Researcher: The target is a CBS domain-containing protein from Bacillaceae: MKVAEVMTADVDCCTPENSCTEAAVKMKDLDVGVIPICENEKLLGIITDRDIVVKGLANNLSGESSISKLMTNDVVSGTKEMSVEEAANIMSQHQIRRLPIVENDKLVGIVSLGDLAVSHQSDEKSGKTLENISVPAEPNK

The starting design is a 72-residue minibinder: SSSSEEARIREASRLLAHILLGMKEAEESDPEDRRAIVERIDRLFELLESMDPDAREAYRRAREELLRRFRQ

Modelled complex:
């Protein structure tokens, strides 16, 4: 199963000019800990609630400060053609619960751990399981 | 469980939003009204700090910067 089949194409973003407060309120309203930062549909970065605290408040930045001061341009993202298994591995490796999906640097969707969990159960019903990707195999296999 | 982890993330983001909104309120308030707002924010920070032990020192530092800012 591919990410394009389970992703949400209607992505809620911030712009780089949004304040830390605006980003945090959006996170609260969407029940998420991360928001993509976009301009002209181009994915520029992400901002997390942890980033706001660790990079912002701990360095005496105001909640009215622009999130562009905190964001990183080295964004972990996936592709539409990526399998849900590959996306889950990336998300586990980077400890993220939402993965932006890009095509030609443009944000085209987002996938959550919940979306992947539902598709994982569907794959198990089809007779193919994901257990051999997440669990250490016996050493001789 | 993943359900428990999602609940923690939702609560942490909720606490952060209330902290930042409270900071804005404190900045816009007269000094005599500010103390109650800052005490509320401080309690929210304690809760947020407890929910992410791996970043506890960063949260504690952020809380100390907050208190320094509004002690004036």
């Amino acid at each position: 199963m591919k990410v394009a089949e389970v992703m949400t194409a209607d992505v809620d973003c911030c712009t780089p000019e949004n304040s830390c407060t605006e980003a945090a309120v959006k996170m609260k309203d969407l029940d998420v800990g991360v928001i993509p930062i976009c301009e002209n549909e181009k994915l520029l970065g992400i901002i997390t609630d942890r980033d706001i605290v660790v990079k912002g408040l701990a360095n005496n930045l105001s909640g009215e400060s622009s999130i562009s001061k905190l964001m990183t341009n080295d964004v972990v993202s996936g592709t539409k053609e990526m399998s849900v298994e590959e996306a889950a591995n990336i998300m586990s490796q980077h400890q993220i619960r939402r993965l932006p999906i890009v095509e030609n640097d443009k944000l085209v969707g987002i996938v959550s751990l919940g979306d992947l969990a539902v598709s994982h159960q569907s794959d198990e019903k089809s007779g193919k399981t994901l257990e051999n990707i997440s669990v250490p195999a016996e050493p001789n296999k | 469980s993943s359900s428990s982890e999602e609940a923690r993330i939702r609560e942490a983001s909720r606490l952060l939003a209330h902290i930042l909104l409270g900071m804005k309120e404190a900045e816009e308030s007269d000094p005599e009204d500010r103390r109650a707002i800052v005490e509320r924010i401080d309690r929210l920070f304690e809760l947020l700090e407890s929910m992410d032990p791996d970043a506890r020192e960063a949260y504690r530092r952020a809380r100390e910067e907050l208190l320094r800012r509004f002690r004036q």

How does it sit?

Modeller: All structures and binding effects here are computed, not measured. The binder's first helix lays Leu16, Ala17, Leu20 and Leu21 across a largely hydrophobic target surface, including Ala24, Val25, Ile52, Val53 and Leu57. Its third helix covers target Val53, Val54, Leu57 and Ala58. Binder Glu6 and Asp52 form salt bridges with target Arg97 and Arg50, respectively.

Researcher: Binder Ile9, in the first helix, rests against target Arg97. Briefly, I9R and binding?

Modeller: Predicted to improve it, so this mutant becomes the reference, our best so far. The arginine lies near target Arg97, an unpromising pairing of like charges. Binder Arg10 gains a salt bridge to target Asp31, which may compensate.

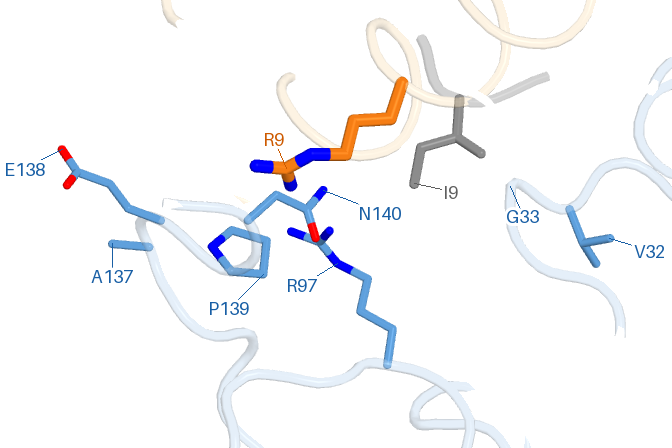
I9R near target Val32, Gly33 and Arg97, with the old side chain gray, the new one orange and target residues blue. The close-ups each come from a single predicted structure, whose polar contacts are dashed; the text follows the consensus of the predictions, so the two can differ.

Researcher: Binder Arg9 meets target Arg97, Ser13 hydrogen-bonds to target Asp49, and Ala62 touches target Leu57 and Ala58. Would R9I, S13I and A62R together keep, gain or lose binding?

Modeller: Likely keep it, so the reference stays. The binder shifts, settling Ile13 against target Met27, Ile52 and Val53, while its Arg62 makes little contact. Gains and losses may cancel.

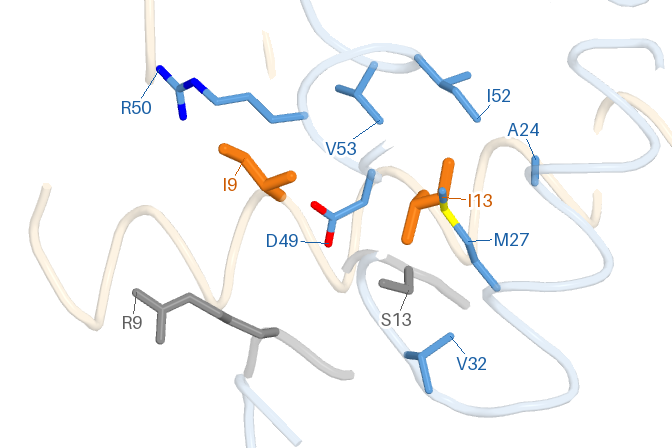
S13I and R9I with target Met27, Asp49, Arg50 and Ile52.

Researcher: Binder Leu21 lies against target Thr21 and Val25. Is the L21E mutant a better binder than the reference?

Modeller: No, it is predicted to be poorer. Glutamate only grazes target Val25 and Lys28, and binder Arg69 loses its hydrogen bonds to target Asn60. Reduced hydrophobic contact may contribute.

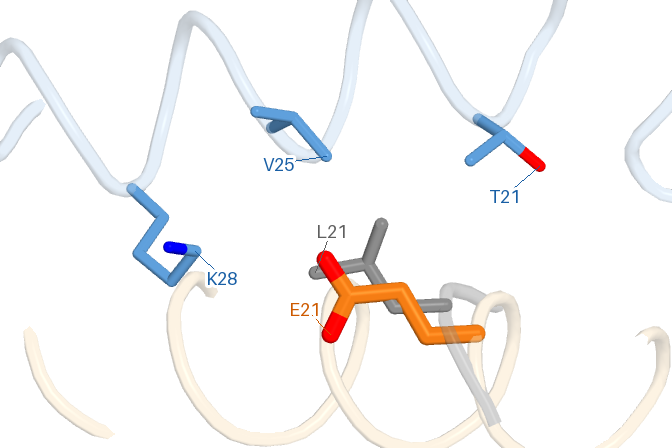
L21E with target Thr21, Val25 and Lys28.

Researcher: Binder Ala17 touches target Ala24 and Lys28, Leu21 covers target Thr21 and Val25, and second-helix Phe45 grazes target Leu57. How do A17L, L21M and F45M affect the bound state?

Modeller: It is predicted to be destabilised. Binder Leu17 and Met45 make contact, but Met21 disengages and Leu20 leaves target Thr21 and Leu57. The first helix may fit less well, though no single substitution can be blamed.

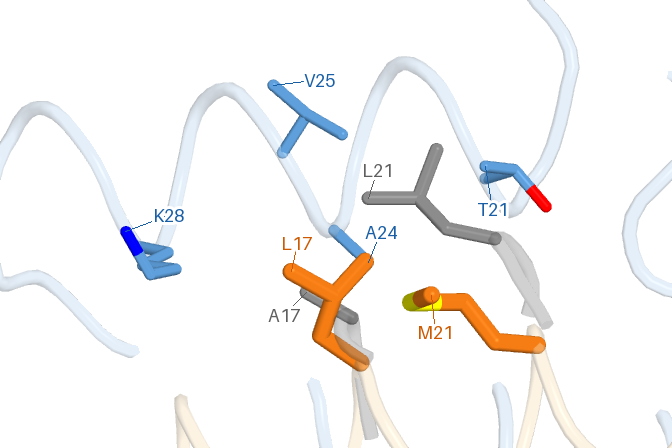
A17L and L21M with target Thr21, Ala24, Val25 and Lys28.

Researcher: Binder Ser13 hydrogen-bonds to target Asp49. Does S13N do anything to binding?

Modeller: Yes, it greatly weakens predicted binding, and no reliable placement emerges. Size alone seems an unlikely cause, since isoleucine was tolerated in combination; the amide's geometry may not suit this site.

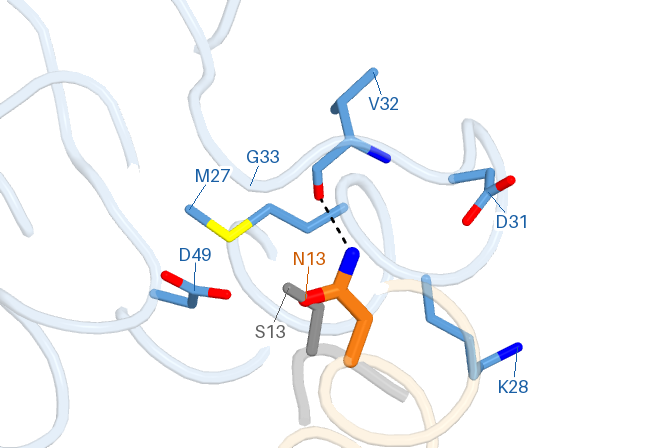
S13N with target Met27, Val32 and Asp49.

Researcher: Binder Arg9 meets target Arg97, Leu20 touches target Thr21 and Leu57, and Arg69 contacts target Asn60 and Ser62. Briefly, R9H, L20D and R69I?

Modeller: Predicted to impair binding severely, leaving no trustworthy pose. Burying aspartate beside target Leu57 could be costly, and isoleucine cannot replace arginine's side-chain hydrogen bonds.

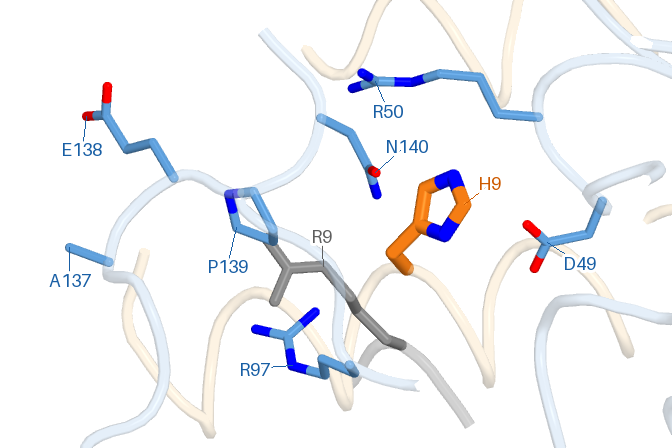
R9H, overlaid on the reference pose, near target Asp49, Arg50 and Arg97.

Researcher: Binder Leu16 nestles against target Asp49, Ile52 and Val53, Tyr59 also meets that valine, and Arg9 adjoins target Arg97. Would R9I, L16Y and Y59N keep, gain or lose binding?

Modeller: Likely lose a great deal, and the predicted placement is uncertain. Tyrosine may crowd the leucine's site while asparagine uncovers target Val53.

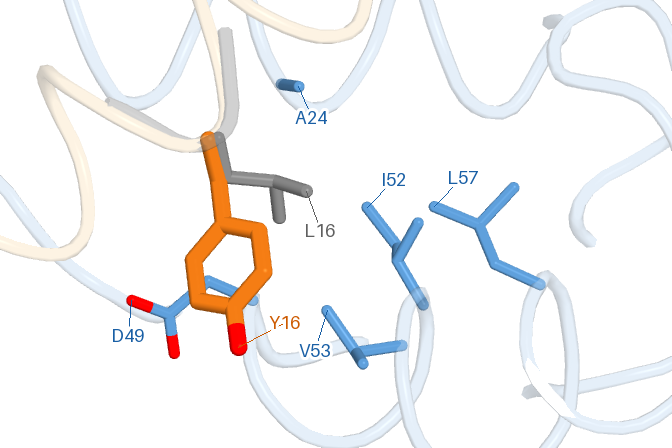
L16Y, overlaid on the reference pose, with target Asp49, Ile52 and Val53.

Researcher: R9V alone replaces the arginine beside target Arg97. Is that a better binder?

Modeller: No, they are predicted to be on par, so arginine stays. Valine skims target Val32, Gly33 and Asp49. Binder Arg10 loses its salt bridge while Ser13 gains contact with target Met27. Positive charge seems unnecessary here.

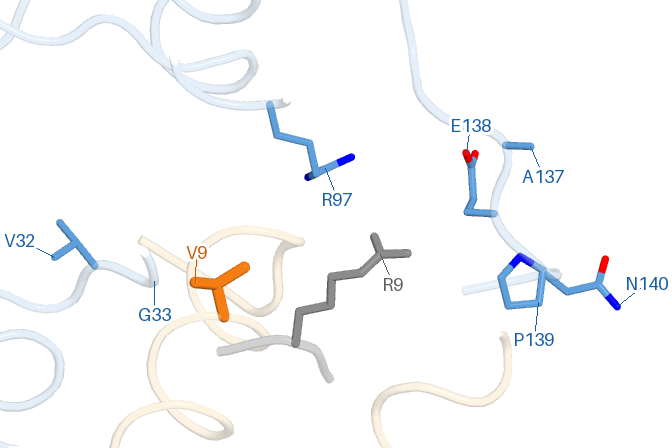
R9V with target Val32, Gly33 and Arg97.

Researcher: In the binder's loop, Asp54 grazes target Arg50 and Lys141, and Ala55 target Arg50 and Val54. Third-helix Arg61 skims target Ala58 and Asn59. How do D54E, A55M and R61E affect the bound state?

Modeller: It is predicted to be greatly stabilised, and all three enter the reference. Binder Glu54 forms a salt bridge with target Arg50, Met55 lies across target Arg50, Val53 and Val54, and Glu61 makes little contact. The longer loop side chains plausibly reach surface the shorter ones could not.

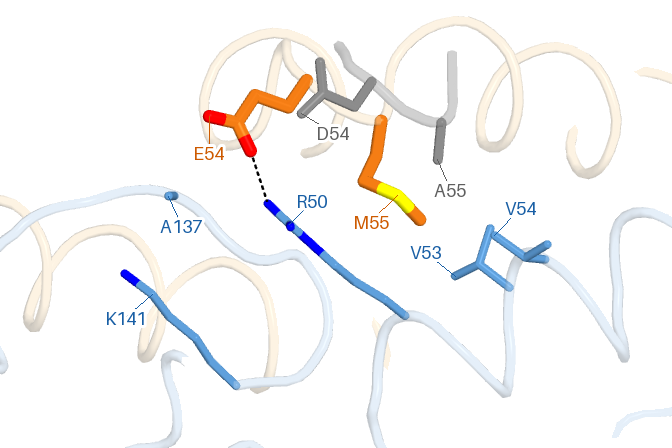
A55M and D54E with target Arg50, Val53 and Val54.

Researcher: Binder Glu6 pairs with target Arg97, Ser13 bonds to target Asp49, and the binder's Ala58 brushes target Val53 and Val54. Do E6P, S13G and A58V do anything?

Modeller: Yes, they sharply weaken predicted binding, with no dependable pose. Proline and glycine remove polar side chains and may also destabilise the first helix.

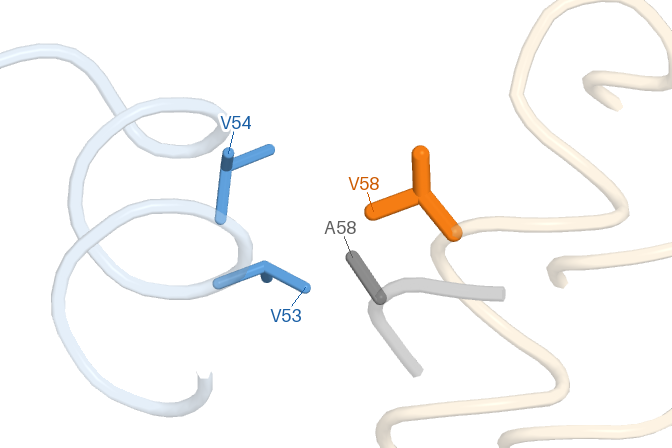
A58V with target Val53 and Val54.

Researcher: Briefly, S13R, replacing the serine bonded to target Asp49?

Modeller: No predicted effect, so serine stays. Arginine forms salt bridges with target Asp31 and Asp49 and bonds to the backbone of target Val32. However, binder Glu6 and Arg14 lose their salt bridges, perhaps offsetting that gain.

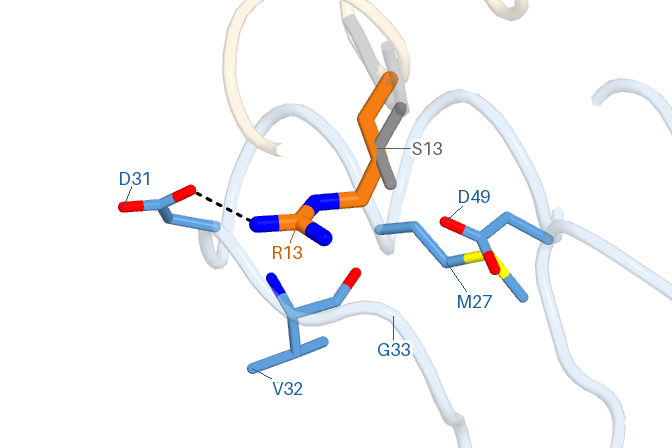
S13R with target Asp31, Val32 and Asp49.

Researcher: Binder Met23 touches target Leu57, Ser50 has no lasting contact, and Glu65 skims target Leu57, Ala58 and Asn60. Would M23Q, S50E and E65A keep, gain or lose binding?

Modeller: Likely gain it, and this mutant becomes the reference. Binder Gln23 hydrogen-bonds to the backbone of target Gly63, while Glu50 and Ala65 offer little contact. Binder His18 also reaches target Lys28, and Arg68 bonds to target Asn60. The added hydrogen bonds may help, but no substitution is isolated.

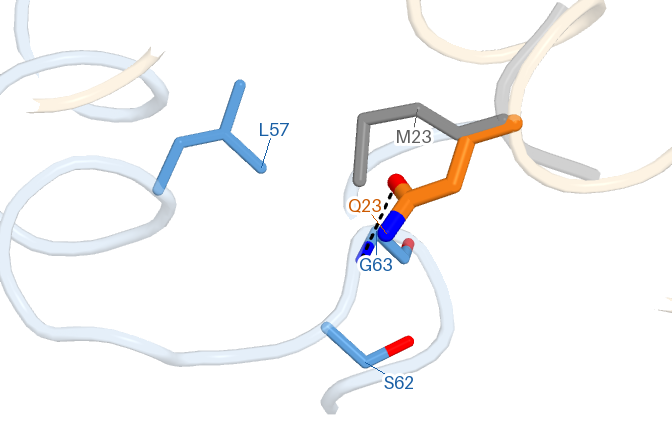
M23Q with target Leu57, Ser62 and Gly63.

Researcher: Binder Ser13, Leu21 and Lys24 contact target Asp49, Val25 and Glu64, respectively. Is the S13R, L21E and K24P mutant a better binder?

Modeller: No, it is predicted to be poorer. Binder Arg13 pairs with target Asp31 and Asp49, and Glu21 still touches target Val25. Proline forfeits the salt bridge to target Glu64 and may distort the helix.

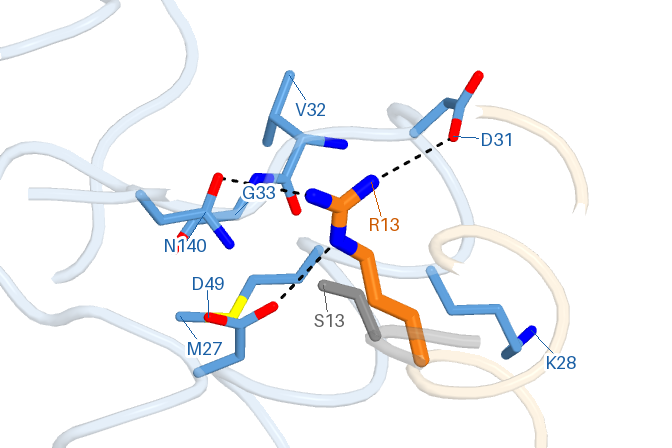
S13R with target Met27, Lys28, Asp31 and Asp49.

Researcher: Binder Leu21 touches target Val25, Asp52 pairs with target Arg50, and Arg69 rests on target Ser62. How do L21A, D52A and R69N affect the bound state?

Modeller: It is predicted to be strongly destabilised. None of the shorter side chains holds a contact, and binder Glu54 also loses its bridge to target Arg50. The losses probably add up.

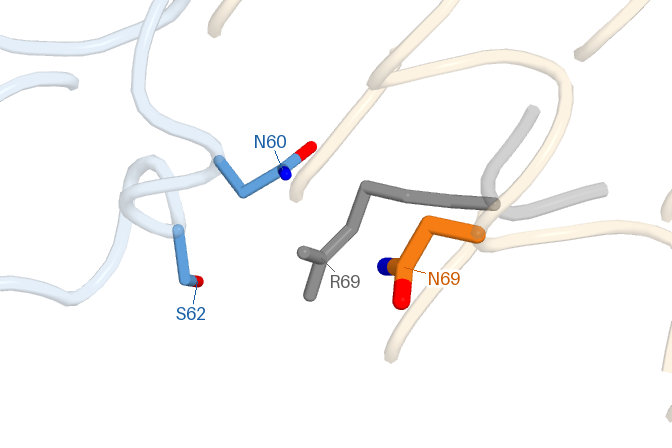
R69N with target Asn60 and Ser62.

Researcher: Binder Met51, in the second helix, has no persistent target contact. Does M51V do anything?

Modeller: Not really; it is predicted to be neutral and is not retained. Valine also stays off the interface, which probably explains it.

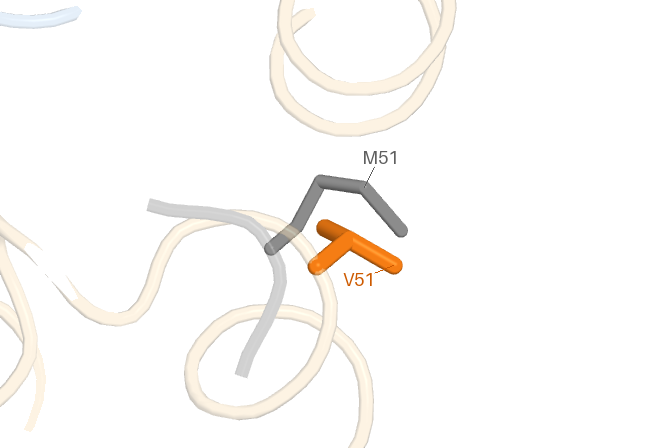
M51V, with no target residue close enough to show.

Researcher: Binder Ser4 lacks a steady partner, while Ser13 and Leu21 meet target Asp49 and Val25. Briefly, S4A, S13R and L21E?

Modeller: No predicted effect, and the reference stands. Binder Ala4 stays free, Arg13 bridges target Asp31 and Asp49, and Glu21 keeps contact with target Val25, perhaps explaining why glutamate is tolerated here. The comparison suggests K24P hurt the earlier, similar mutant.

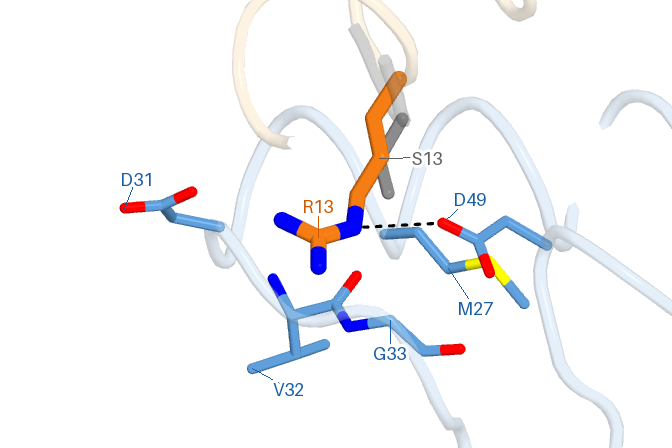
S13R with target Asp31, Gly33 and Asp49.

Researcher: Binder Arg9 now lies near target Arg50, Met55 covers target Arg50, Val53 and Val54, and Ala65 skims target Leu57 and Asn60. Would R9I, M55A and A65E keep, gain or lose binding?

Modeller: Likely lose much of it. Binder Ile9 meets target Val32 and Arg97, and Glu65 meets target Ala58, but Ala55 disengages. The pose shifts and binder Ser13 loses its hydrogen bond. Losing methionine's packing is a plausible cause, though not an isolated one.

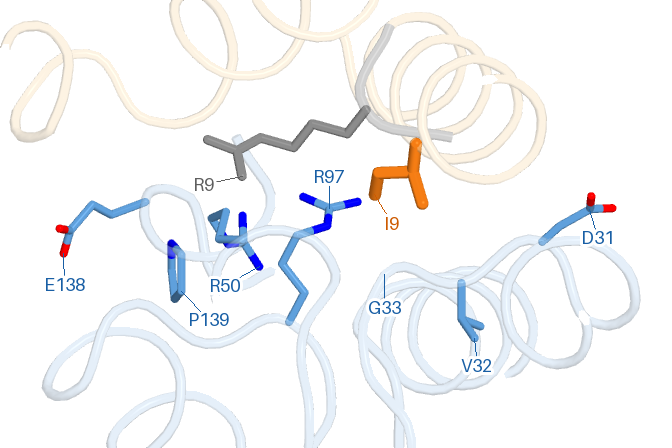
R9I with target Val32, Arg50 and Arg97.

Researcher: Which design is best overall?

Modeller: The one carrying I9R, M23Q, S50E, D54E, A55M, R61E and E65A. It is predicted to bind far better than the start, with a confidently modelled interface.

Its sequence is: SSSSEEARRREASRLLAHILLGQKEAEESDPEDRRAIVERIDRLFELLEEMDPEMREAYREAREALLRRFRQ

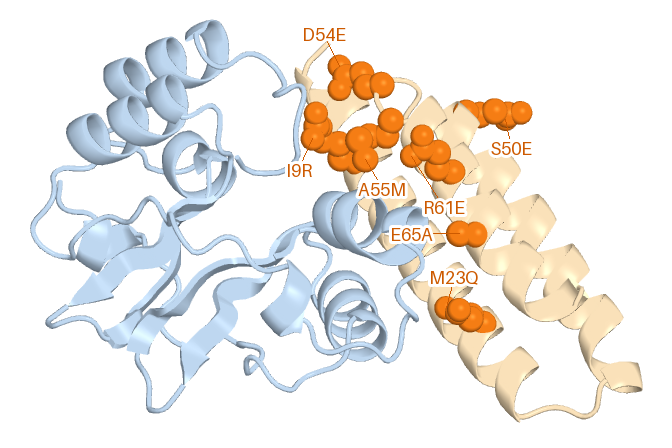
The final complex, with the target pale blue, the binder pale orange and side chains differing from the start as orange spheres.

Researcher: What does this target want from a binder?

Modeller: The predictions favour a hydrophobic centre: binder Leu16, Leu20, Leu21, Met55 and Tyr59 against target Val25, Ile52, Val53, Val54 and Leu57, with small residues at binder positions 17 and 62.

Around it, they favour complementary charges: binder Asp52 and Glu54 for target Arg50, Glu6 for target Arg97, Arg10 and Arg14 for target Asp31, and Lys24 for target Glu64. Binder Gln23 and Arg68 add hydrogen bonds to a target loop. Binder position 13 suits serine or arginine facing target Asp49, and position 9 accepts arginine or valine.

They disfavour S13N and, on its own, L21E. Combined mutants also suggest avoiding proline or glycine in the first helix, charge or extra bulk at the central leucines, and shortening the loop residues that reach target Arg50.